# Reshaping a nanobody against a bacterial ferredoxin domain

A leucine at the end of a helix, the second of an adjacent pair, marks the site on this target, a bacterial (2Fe-2S) ferredoxin domain-containing protein. The binder is a nanobody, numbered sequentially along its chain. Every structure and effect on binding here is computed, not measured.

Target: MAPPLKAIGAEWQGAVLVCGKCTKKVGGGFGKKARTPLAKLLRKLLGLKKGRKAPLGIVETRCLGLCPKNAVAMIDARRPDQWLVVPKGADVAELAARIARVP

Starting nanobody: QVQLQESGGGLVQPGGSLRLSCAASGSISNFNLMGWYRQVPGKERELVATININGDAYFADSARGRFTISRGNAKNTVYLQMNNLKPEDTAVYYCWSVDLGPRRGETWGQGTQVTVSS

A model of the two together, with the target as the first chain:
């Protein structure tokens, strides 16, 4: 009998993937001096901490294979077939709203 | 579905203050973000402020320093305290709520007019 995979509990009810290469290319890209990374700003906006006990996971990834200019690629894991291209300086509250519209 | 009801708008002289209230009915998750947008006729709605379920505020540049946002103990009511109001603050103010939990959604209030005039 092969040993089973080990499972570790988490409290994530969803995940958002944010391209780290895009983030570096735009110099952060968000917030007041356009220097705050999107993932960090989203965590602050939503009051999320890092780790498996957070209610939503925000993960900064390696390159996703889409290299938009002056923008950051991100994926809502509930709709992995619809990637979002978030322009530098975009309204993060509107981004939260856009994610909320995904069924 | 969350429904939003705003109150507290009105006419005020420059330098005055108003407090807007927004009550959400229905379920609020631990991923709820509420706040206020405003719209001047002929322009796009612009963000004013947001507040998350933990009470952490985020402000647009135009509101920072003059406005405060707070959330009631039950989490379903949000207040926008607007101080030192200026004519350029004249707009329709919309309460806004998004929820990123299992029952995702976005809801807008009907809007409340704020007019700052001598």
């Amino acid at each position: 009998m092969a040993p089973p995979l080990k499972a570790i509990g988490a409290e994530w009810q969803g995940a958002v993937l944010v391209c780290g290469k895009c983030t570096k290319k735009v110099g952060g890209g968000f917030g007041k001096k356009a220097r705050t990374p999107l993932a960090k700003l989203l965590r602050k906006l939503l009051g999320l901490k890092k780790g498996r006990k957070a209610p939503l996971g925000i993960v900064e990834t390696r390159c996703l294979g889409l290299c938009p200019k002056n923008a950051v690629a991100m994926i809502d894991a509930r709709r992995p077939d619809q990637w979002l291209v978030v322009p530098k300086g975009a309204d993060v509250a509107e981004l939260a709203a856009r994610i909320a519209r995904v069924p | 579905q969350v429904q939003l009801q705003e109150s507290g708008g009105g006419l005020v002289q420059p330098g005055g203050s108003l407090r807007l209230s927004c009550a959400a009915s229905g379920s609020i998750s631990n991923f709820n973000l509420m706040g206020w947008y405003r719209q001047v006729p002929g322009k796009e709605r612009e963000l004013v402020a947001t507040i998350n379920i933990n009470g952490d505020a985020y402000f647009a540049d135009s509101a920072r320093g003059r406005f405060t946002i707070s959330r009631g103990n039950a989490k379903n009511t949000v207040y926008l305290q607007m101080n030192n109001l200026k004519p350029e603050d004249t707009a329709v103010y919309y309460c806004w709520s998004v929820d990123l939990g299992p029952r995702r959604g976005e809801t807008w209030g009907q809007g409340t007019q704020v007019t700052v005039s001598s």

Each mutant is compared with the parent, the best design up to that point.

## L33K/L100I

Q: Binder L33 in CDR1 rests on target L45 and L46, and L100 in CDR3 on target L46, I99 and A100. Will the target be bound less tightly after L33K/L100I?

A: Yes, far less tightly by prediction, so the parent stays. No reliable pose emerges. A charge beside two leucines may be costly, but either swap could be responsible.

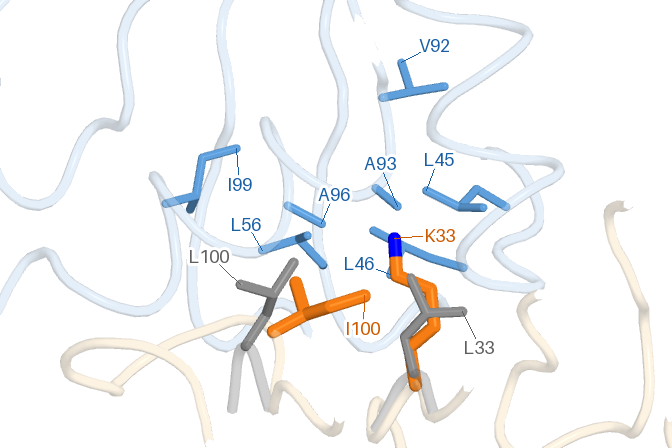
L33K/L100I overlaid on the parent's pose near target L45, L46 and I99, with old side chains gray, new ones orange and target residues blue. Only one of the repeated predictions is pictured each time, with dashes for its possible hydrogen bonds; the description keeps to bonds found in a majority of the models.

## V98F/G101D

Q: In CDR3, V98 lies against target A97 and A100, while G101 grazes target Q13 and R78. How does V98F/G101D alter predicted recognition?

A: Recognition worsens greatly, and both swaps are dropped. With no dependable pose, crowding by the larger side chains is only a guess.

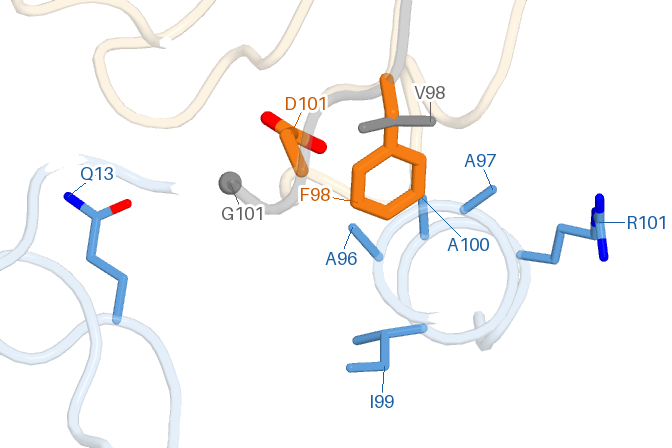
V98F/G101D overlaid on the parent's pose near target Q13, A97 and A100.

## L33R/P102A

Q: Binder L33 contacts the target's leucine pair, and P102 in CDR3 contacts target Q13. Is L33R/P102A predicted to compromise recognition?

A: Yes, severely, and the parent stands. The complex cannot be placed with confidence. Charge at 33 is again suspect, though losing proline may also loosen the loop.

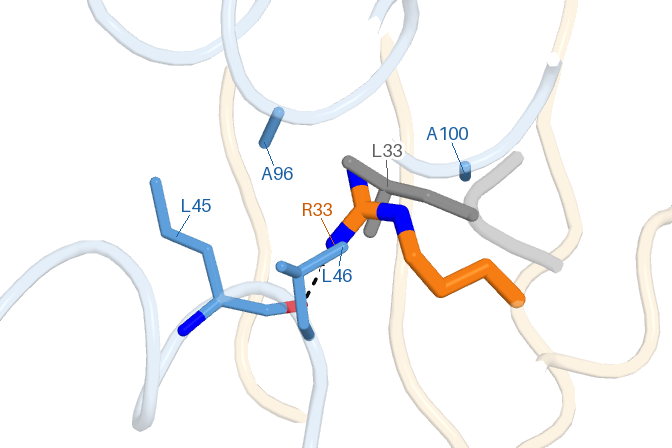
L33R near target L45 and L46.

## L100Y

Q: Binder L100 sits against target L46, I99 and A100. Is the L100Y mutant expected to hold onto the target as well as before?

A: Yes, and even better, so it becomes the parent. Y100 keeps contact with target L46 and A100 and hydrogen-bonds to the L46 backbone. Tyrosine probably suits this helix end by combining a nonpolar ring with a polar tip.

The pose also shifts. Binder Y37 and W96 reach target R101, and binder D56 forms a salt bridge with target K44, while binder L33 eases off the leucines.

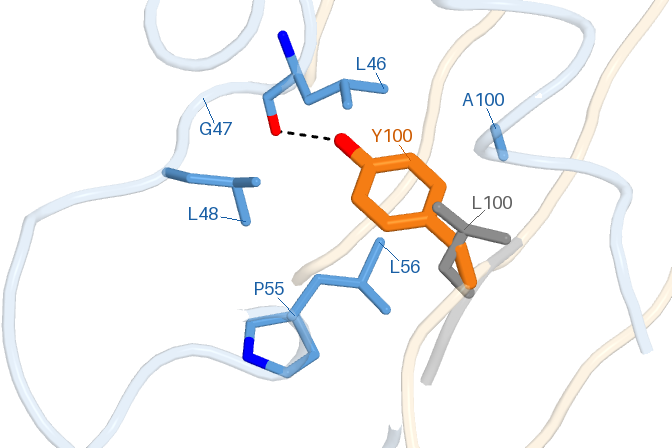
L100Y near target L46 and A100, with the old binder overlaid on the new pose.

## Y58H/Y100L

Q: Y58 in CDR2 covers target L45 and A93, and Y100 bonds to the backbone of target L46. Will the target be bound less tightly after Y58H/Y100L?

A: Yes, much less tightly in the model, so the parent is kept. H58 touches only target L45, the bond from position 100 disappears, and the pose shifts, undoing the recent gains at target K44 and R101. Removing Y100 is a plausible cause, though not isolated here.

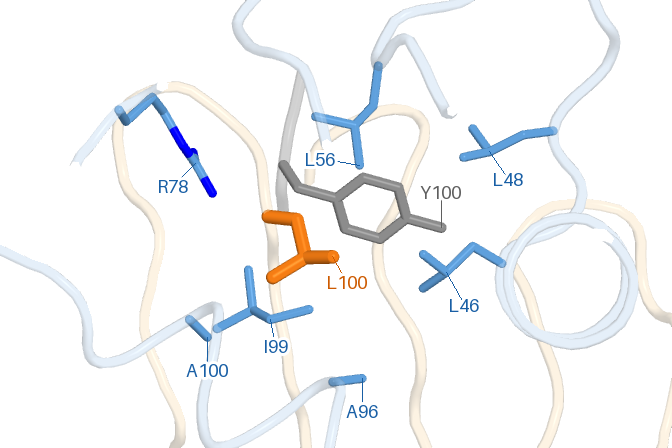
Y100L near target L46, I99 and A100.

## D56Y/Y58H/V98L

Q: In CDR2, D56 pairs with target K44, and Y58 covers target L45 and A93. In CDR3, V98 meets target A100 and R101. How does D56Y/Y58H/V98L alter modelled recognition?

A: Recognition improves, and all three swaps enter the new parent. Y56 lies along target K44 and L45, H58 keeps the packing at its position and hydrogen-bonds to target D91, and L98 meets target A97 and R101. Extra nonpolar contact may outweigh the lost salt bridge, but no single swap can be credited.

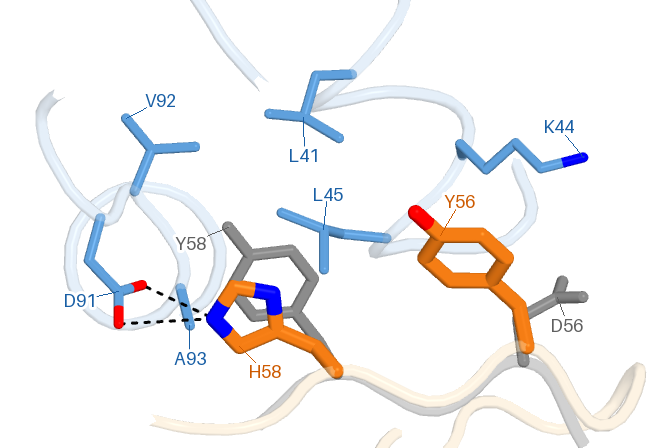
D56Y and Y58H near target K44, L45, D91 and A93.

## F59L/R104P

Q: F59 in CDR2 only brushes target D91. R104 in CDR3 hydrogen-bonds to target Q13 and leans on it and on target V102. Does F59L/R104P compromise predicted recognition?

A: No, recognition improves, making this the parent. L59 remains peripheral, P104 rests on target V102, and the backbone of binder G101 now bonds to target Q13. Proline may steady the loop, although the two swaps are not separated.

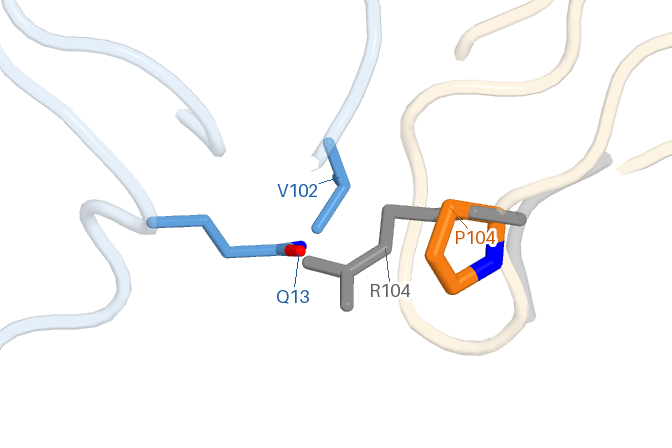
R104P near target Q13 and V102.

## Y100L

Q: Binder Y100 contacts target L46 and A100 and bonds to the L46 backbone. Is the Y100L mutant predicted to hold on as well as before?

A: No, it holds on less well, so tyrosine stays. L100 touches target P55 and A100 but cannot make the hydrogen bond, and binder N52 loses its bond to the backbone of target L45. This single swap suggests that tyrosine helps anchor the helix end.

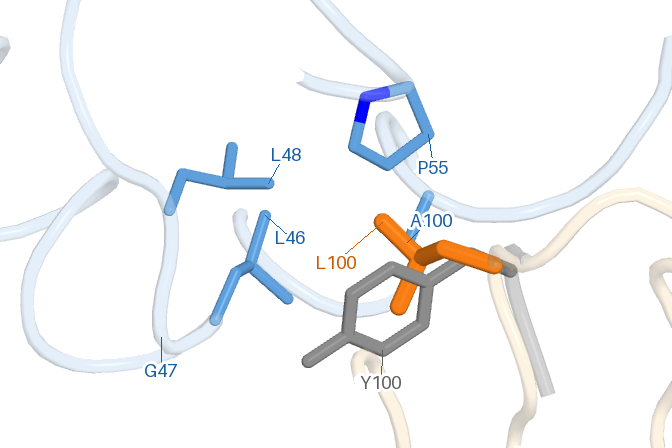
Y100L near target L46, P55 and A100.

## Y56D/H58Y/Y100L

Q: Binder Y56 lies along target K44 and L45, H58 bonds to target D91, and Y100 to the backbone of target L46. Will the target be bound less tightly after Y56D/H58Y/Y100L?

A: Yes, far less tightly by prediction, and the parent remains. D56 regains the salt bridge but leaves target L45, Y58 also bonds to target D91, and L100 loses the backbone bond. The drop exceeds that of Y100L alone, suggesting that the parent's pairing of Y56 and H58 helps.

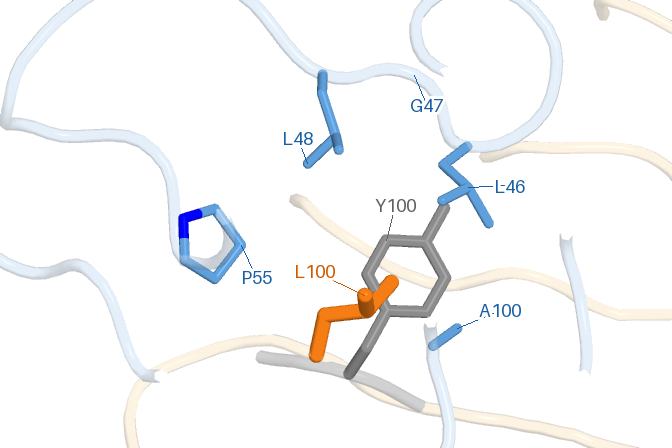
Y100L, one of this mutant's swaps, near target L46, P55 and A100.

## G101R

Q: Binder G101 hydrogen-bonds to target Q13 through its backbone. How does G101R alter computed recognition?

A: Recognition worsens sharply, so glycine is retained. The arginine makes a salt bridge with target E11 and bonds to the backbone of target K53. However, binder L98 loses target A97 and R101, and binder N52 loses its bond to target L45. The new contacts seem to come at the expense of the central fit.

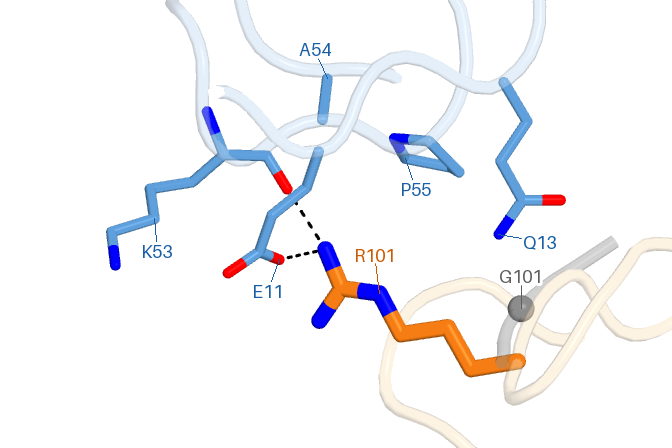
G101R near target E11, Q13 and K53.

## E106L

Q: E106 in CDR3 lies against target R101 and forms a salt bridge with it. Is E106L expected to compromise recognition?

A: Yes, recognition is compromised, and the parent is unchanged. Leucine still touches the arginine but cannot pair with its charge, the likely reason for the decline. Binder W96 also loses contact with target A97.

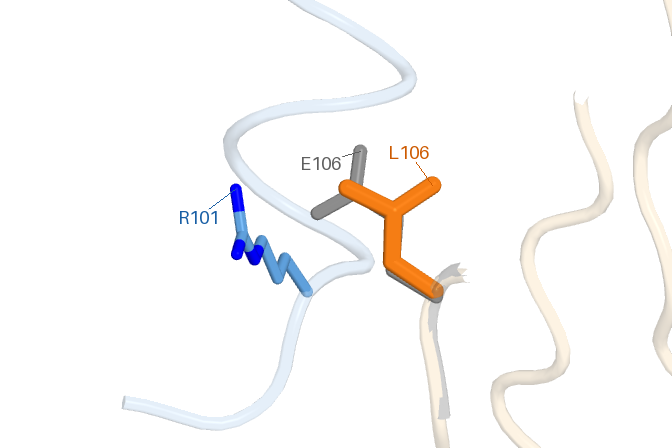
E106L beside target R101.

## L33D/N54F/P104N

Q: Binder L33 now only skims target L45 and L46, N54 in CDR2 skims target G47, and P104 rests on target V102. Does the L33D/N54F/P104N mutant hold on as well in the model?

A: No, it holds on far less well and is discarded. No credible pose is found, so contacts cannot assign the blame.

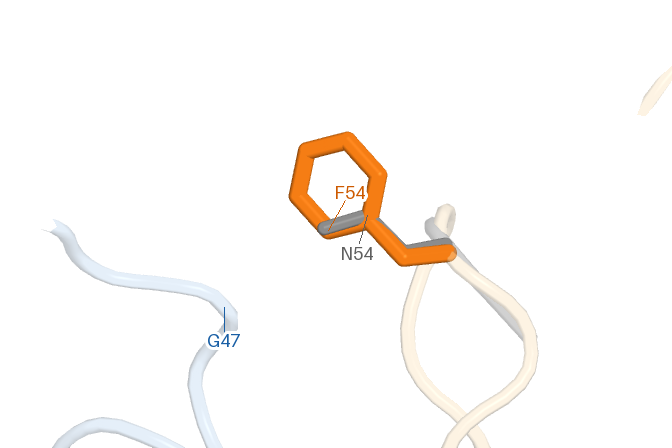
N54F overlaid on the parent's pose beside target G47.

## Y56F

Q: Binder Y56 lies along target K44 and L45. Will the target be bound less tightly after Y56F?

A: No, about equally tightly by prediction, so the parent stays. Phenylalanine makes the same contacts, suggesting that the ring does the work and the hydroxyl is dispensable.

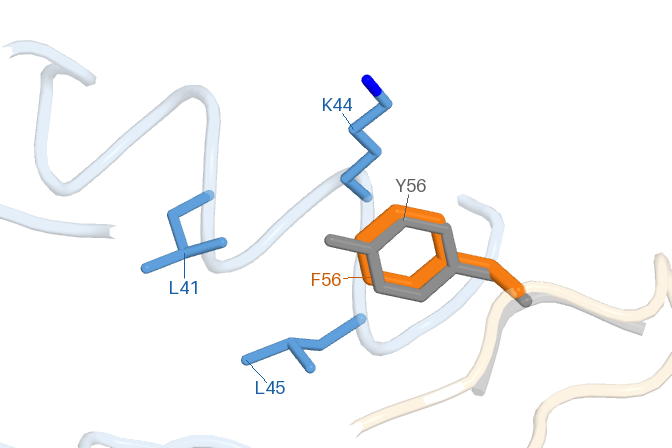
Y56F near target L41, K44 and L45.

## P104A

Q: Binder P104 rests on target V102. How does P104A alter predicted recognition?

A: Recognition is essentially unchanged, and proline is kept. Alanine also touches target V102, while the bond between binder G101 and target Q13 disappears. Neither that bond nor proline's rigidity appears essential.

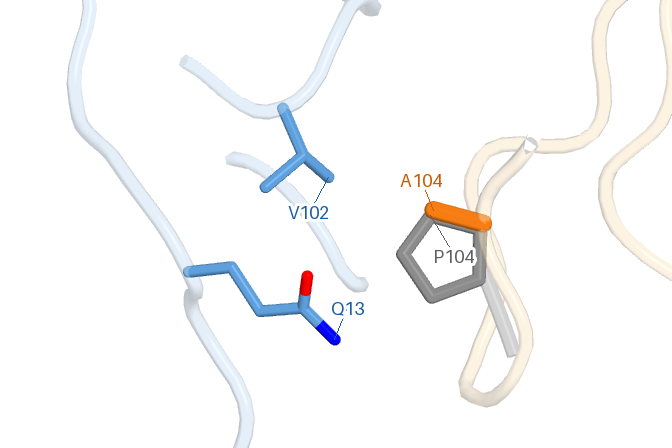
P104A near target Q13 and V102.

## L33R/E106D

Q: Binder L33 lightly touches the target's leucine pair, and E106 pairs with target R101. Does L33R/E106D compromise modelled recognition?

A: Yes, heavily, and neither swap is adopted. There is no trustworthy pose. Arginine may be unwelcome near the leucines, or aspartate too short to reach its partner.

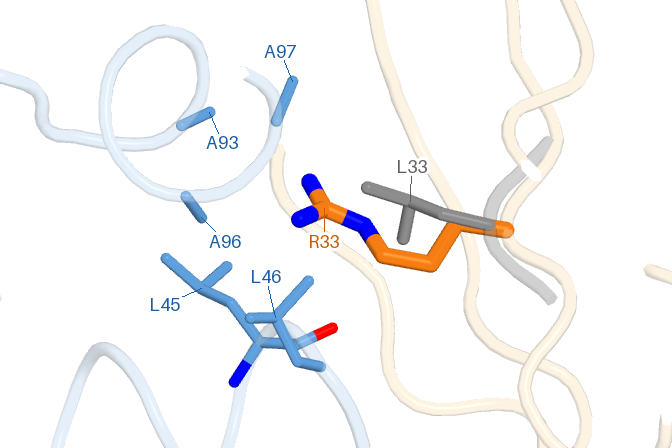
L33R overlaid on the parent's pose near target L45 and L46.

## H58Q

Q: Binder H58 contacts target L45 and A93 and hydrogen-bonds to target D91. Is the H58Q mutant expected to hold on as well as before?

A: No, it holds on less well, so histidine remains. Glutamine preserves all these interactions, leaving the decline unexplained by the contacts.

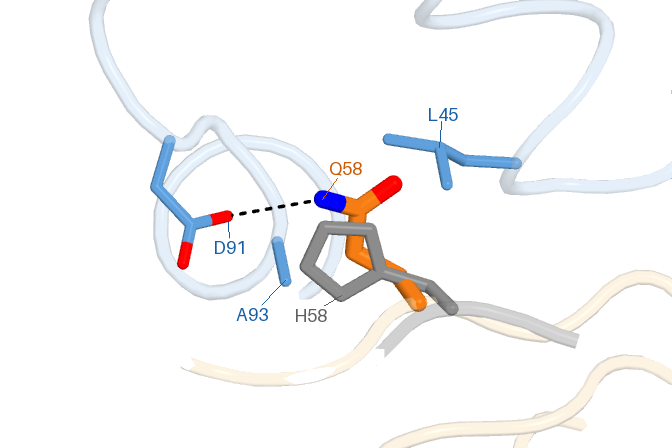
H58Q near target L45, D91 and A93.

## N52D

Q: N52 in CDR2 hydrogen-bonds to the backbone of target K44 and L45. Will the target be bound less tightly after N52D?

A: Yes, much less tightly in the prediction, and the parent stands. D52 loses both bonds and finds the backbone of target G47 instead. Asparagine can donate hydrogen bonds to the carbonyls exposed at a helix end, whereas charged aspartate cannot, which probably explains the loss.

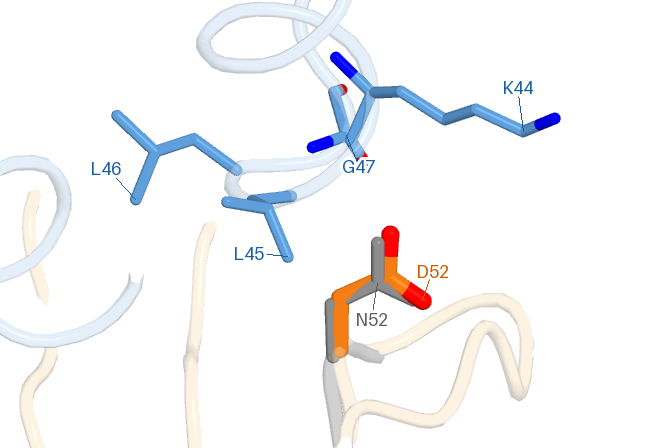
N52D near target K44, L45 and G47.

## Y100I/G101N/E106V

Q: Binder Y100 bonds to target L46, G101 to target Q13, and E106 pairs with target R101. How does Y100I/G101N/E106V alter computed recognition?

A: Recognition worsens greatly, so the parent is kept. No pose is convincing. Each position has already fared worse when changed alone, so all three may contribute.

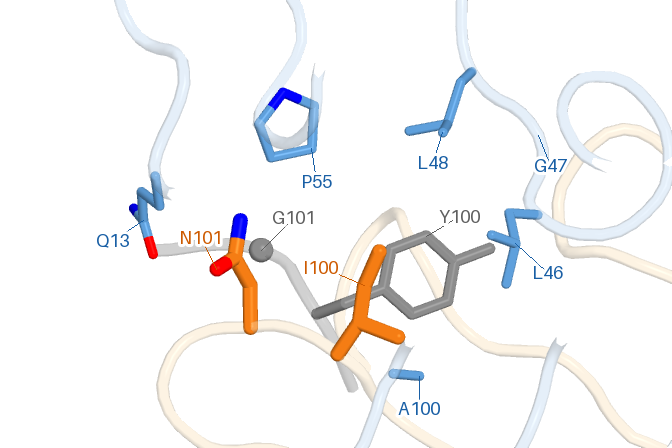
Y100I and G101N near target Q13, L46 and A100.

## L33I/N52Y/Y100G

Q: Binder L33 grazes the target's leucines, while N52 and Y100 bond to the backbone of target K44, L45 and L46. Is L33I/N52Y/Y100G predicted to compromise recognition?

A: Yes, severely, and the parent remains. No reliable complex emerges. Replacing both partners of the helix end is a likely cause, though L33I may contribute.

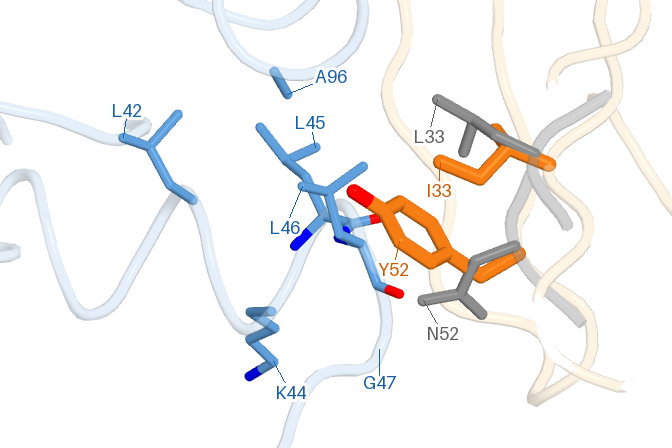
L33I and N52Y overlaid on the parent's pose near target K44, L45 and L46.

## The resulting design

The best design carries D56Y/Y58H/F59L/V98L/L100Y/R104P. It is predicted to bind far better than the start, with a confidently modelled interface.

Final nanobody: QVQLQESGGGLVQPGGSLRLSCAASGSISNFNLMGWYRQVPGKERELVATININGYAHLADSARGRFTISRGNAKNTVYLQMNNLKPEDTAVYYCWSLDYGPRPGETWGQGTQVTVSS

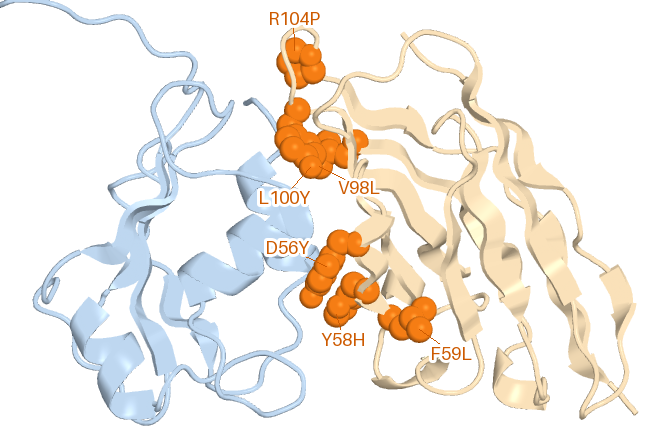
The final complex, with the target pale blue, the binder pale orange and side chains that differ from the start as orange spheres.

## What this target wants

The predictions favor a binder that both covers the helix end at target K44, L45 and L46 and hydrogen-bonds to its backbone. That means asparagine at binder 52, tyrosine at 100 and an aromatic ring at 56. Histidine at 58, reaching target D91, fares better than glutamine.

Along target A97 to V102, they favor glutamate at binder 106 opposite target R101, and either proline or alanine at 104. Binder L98 adds nonpolar contact, though its benefit is not isolated.

They disfavor aspartate at binder 52, leucine at 100 or 106, and arginine in place of binder G101. Charge at binder 33 also looks risky, although it is only tested alongside other swaps.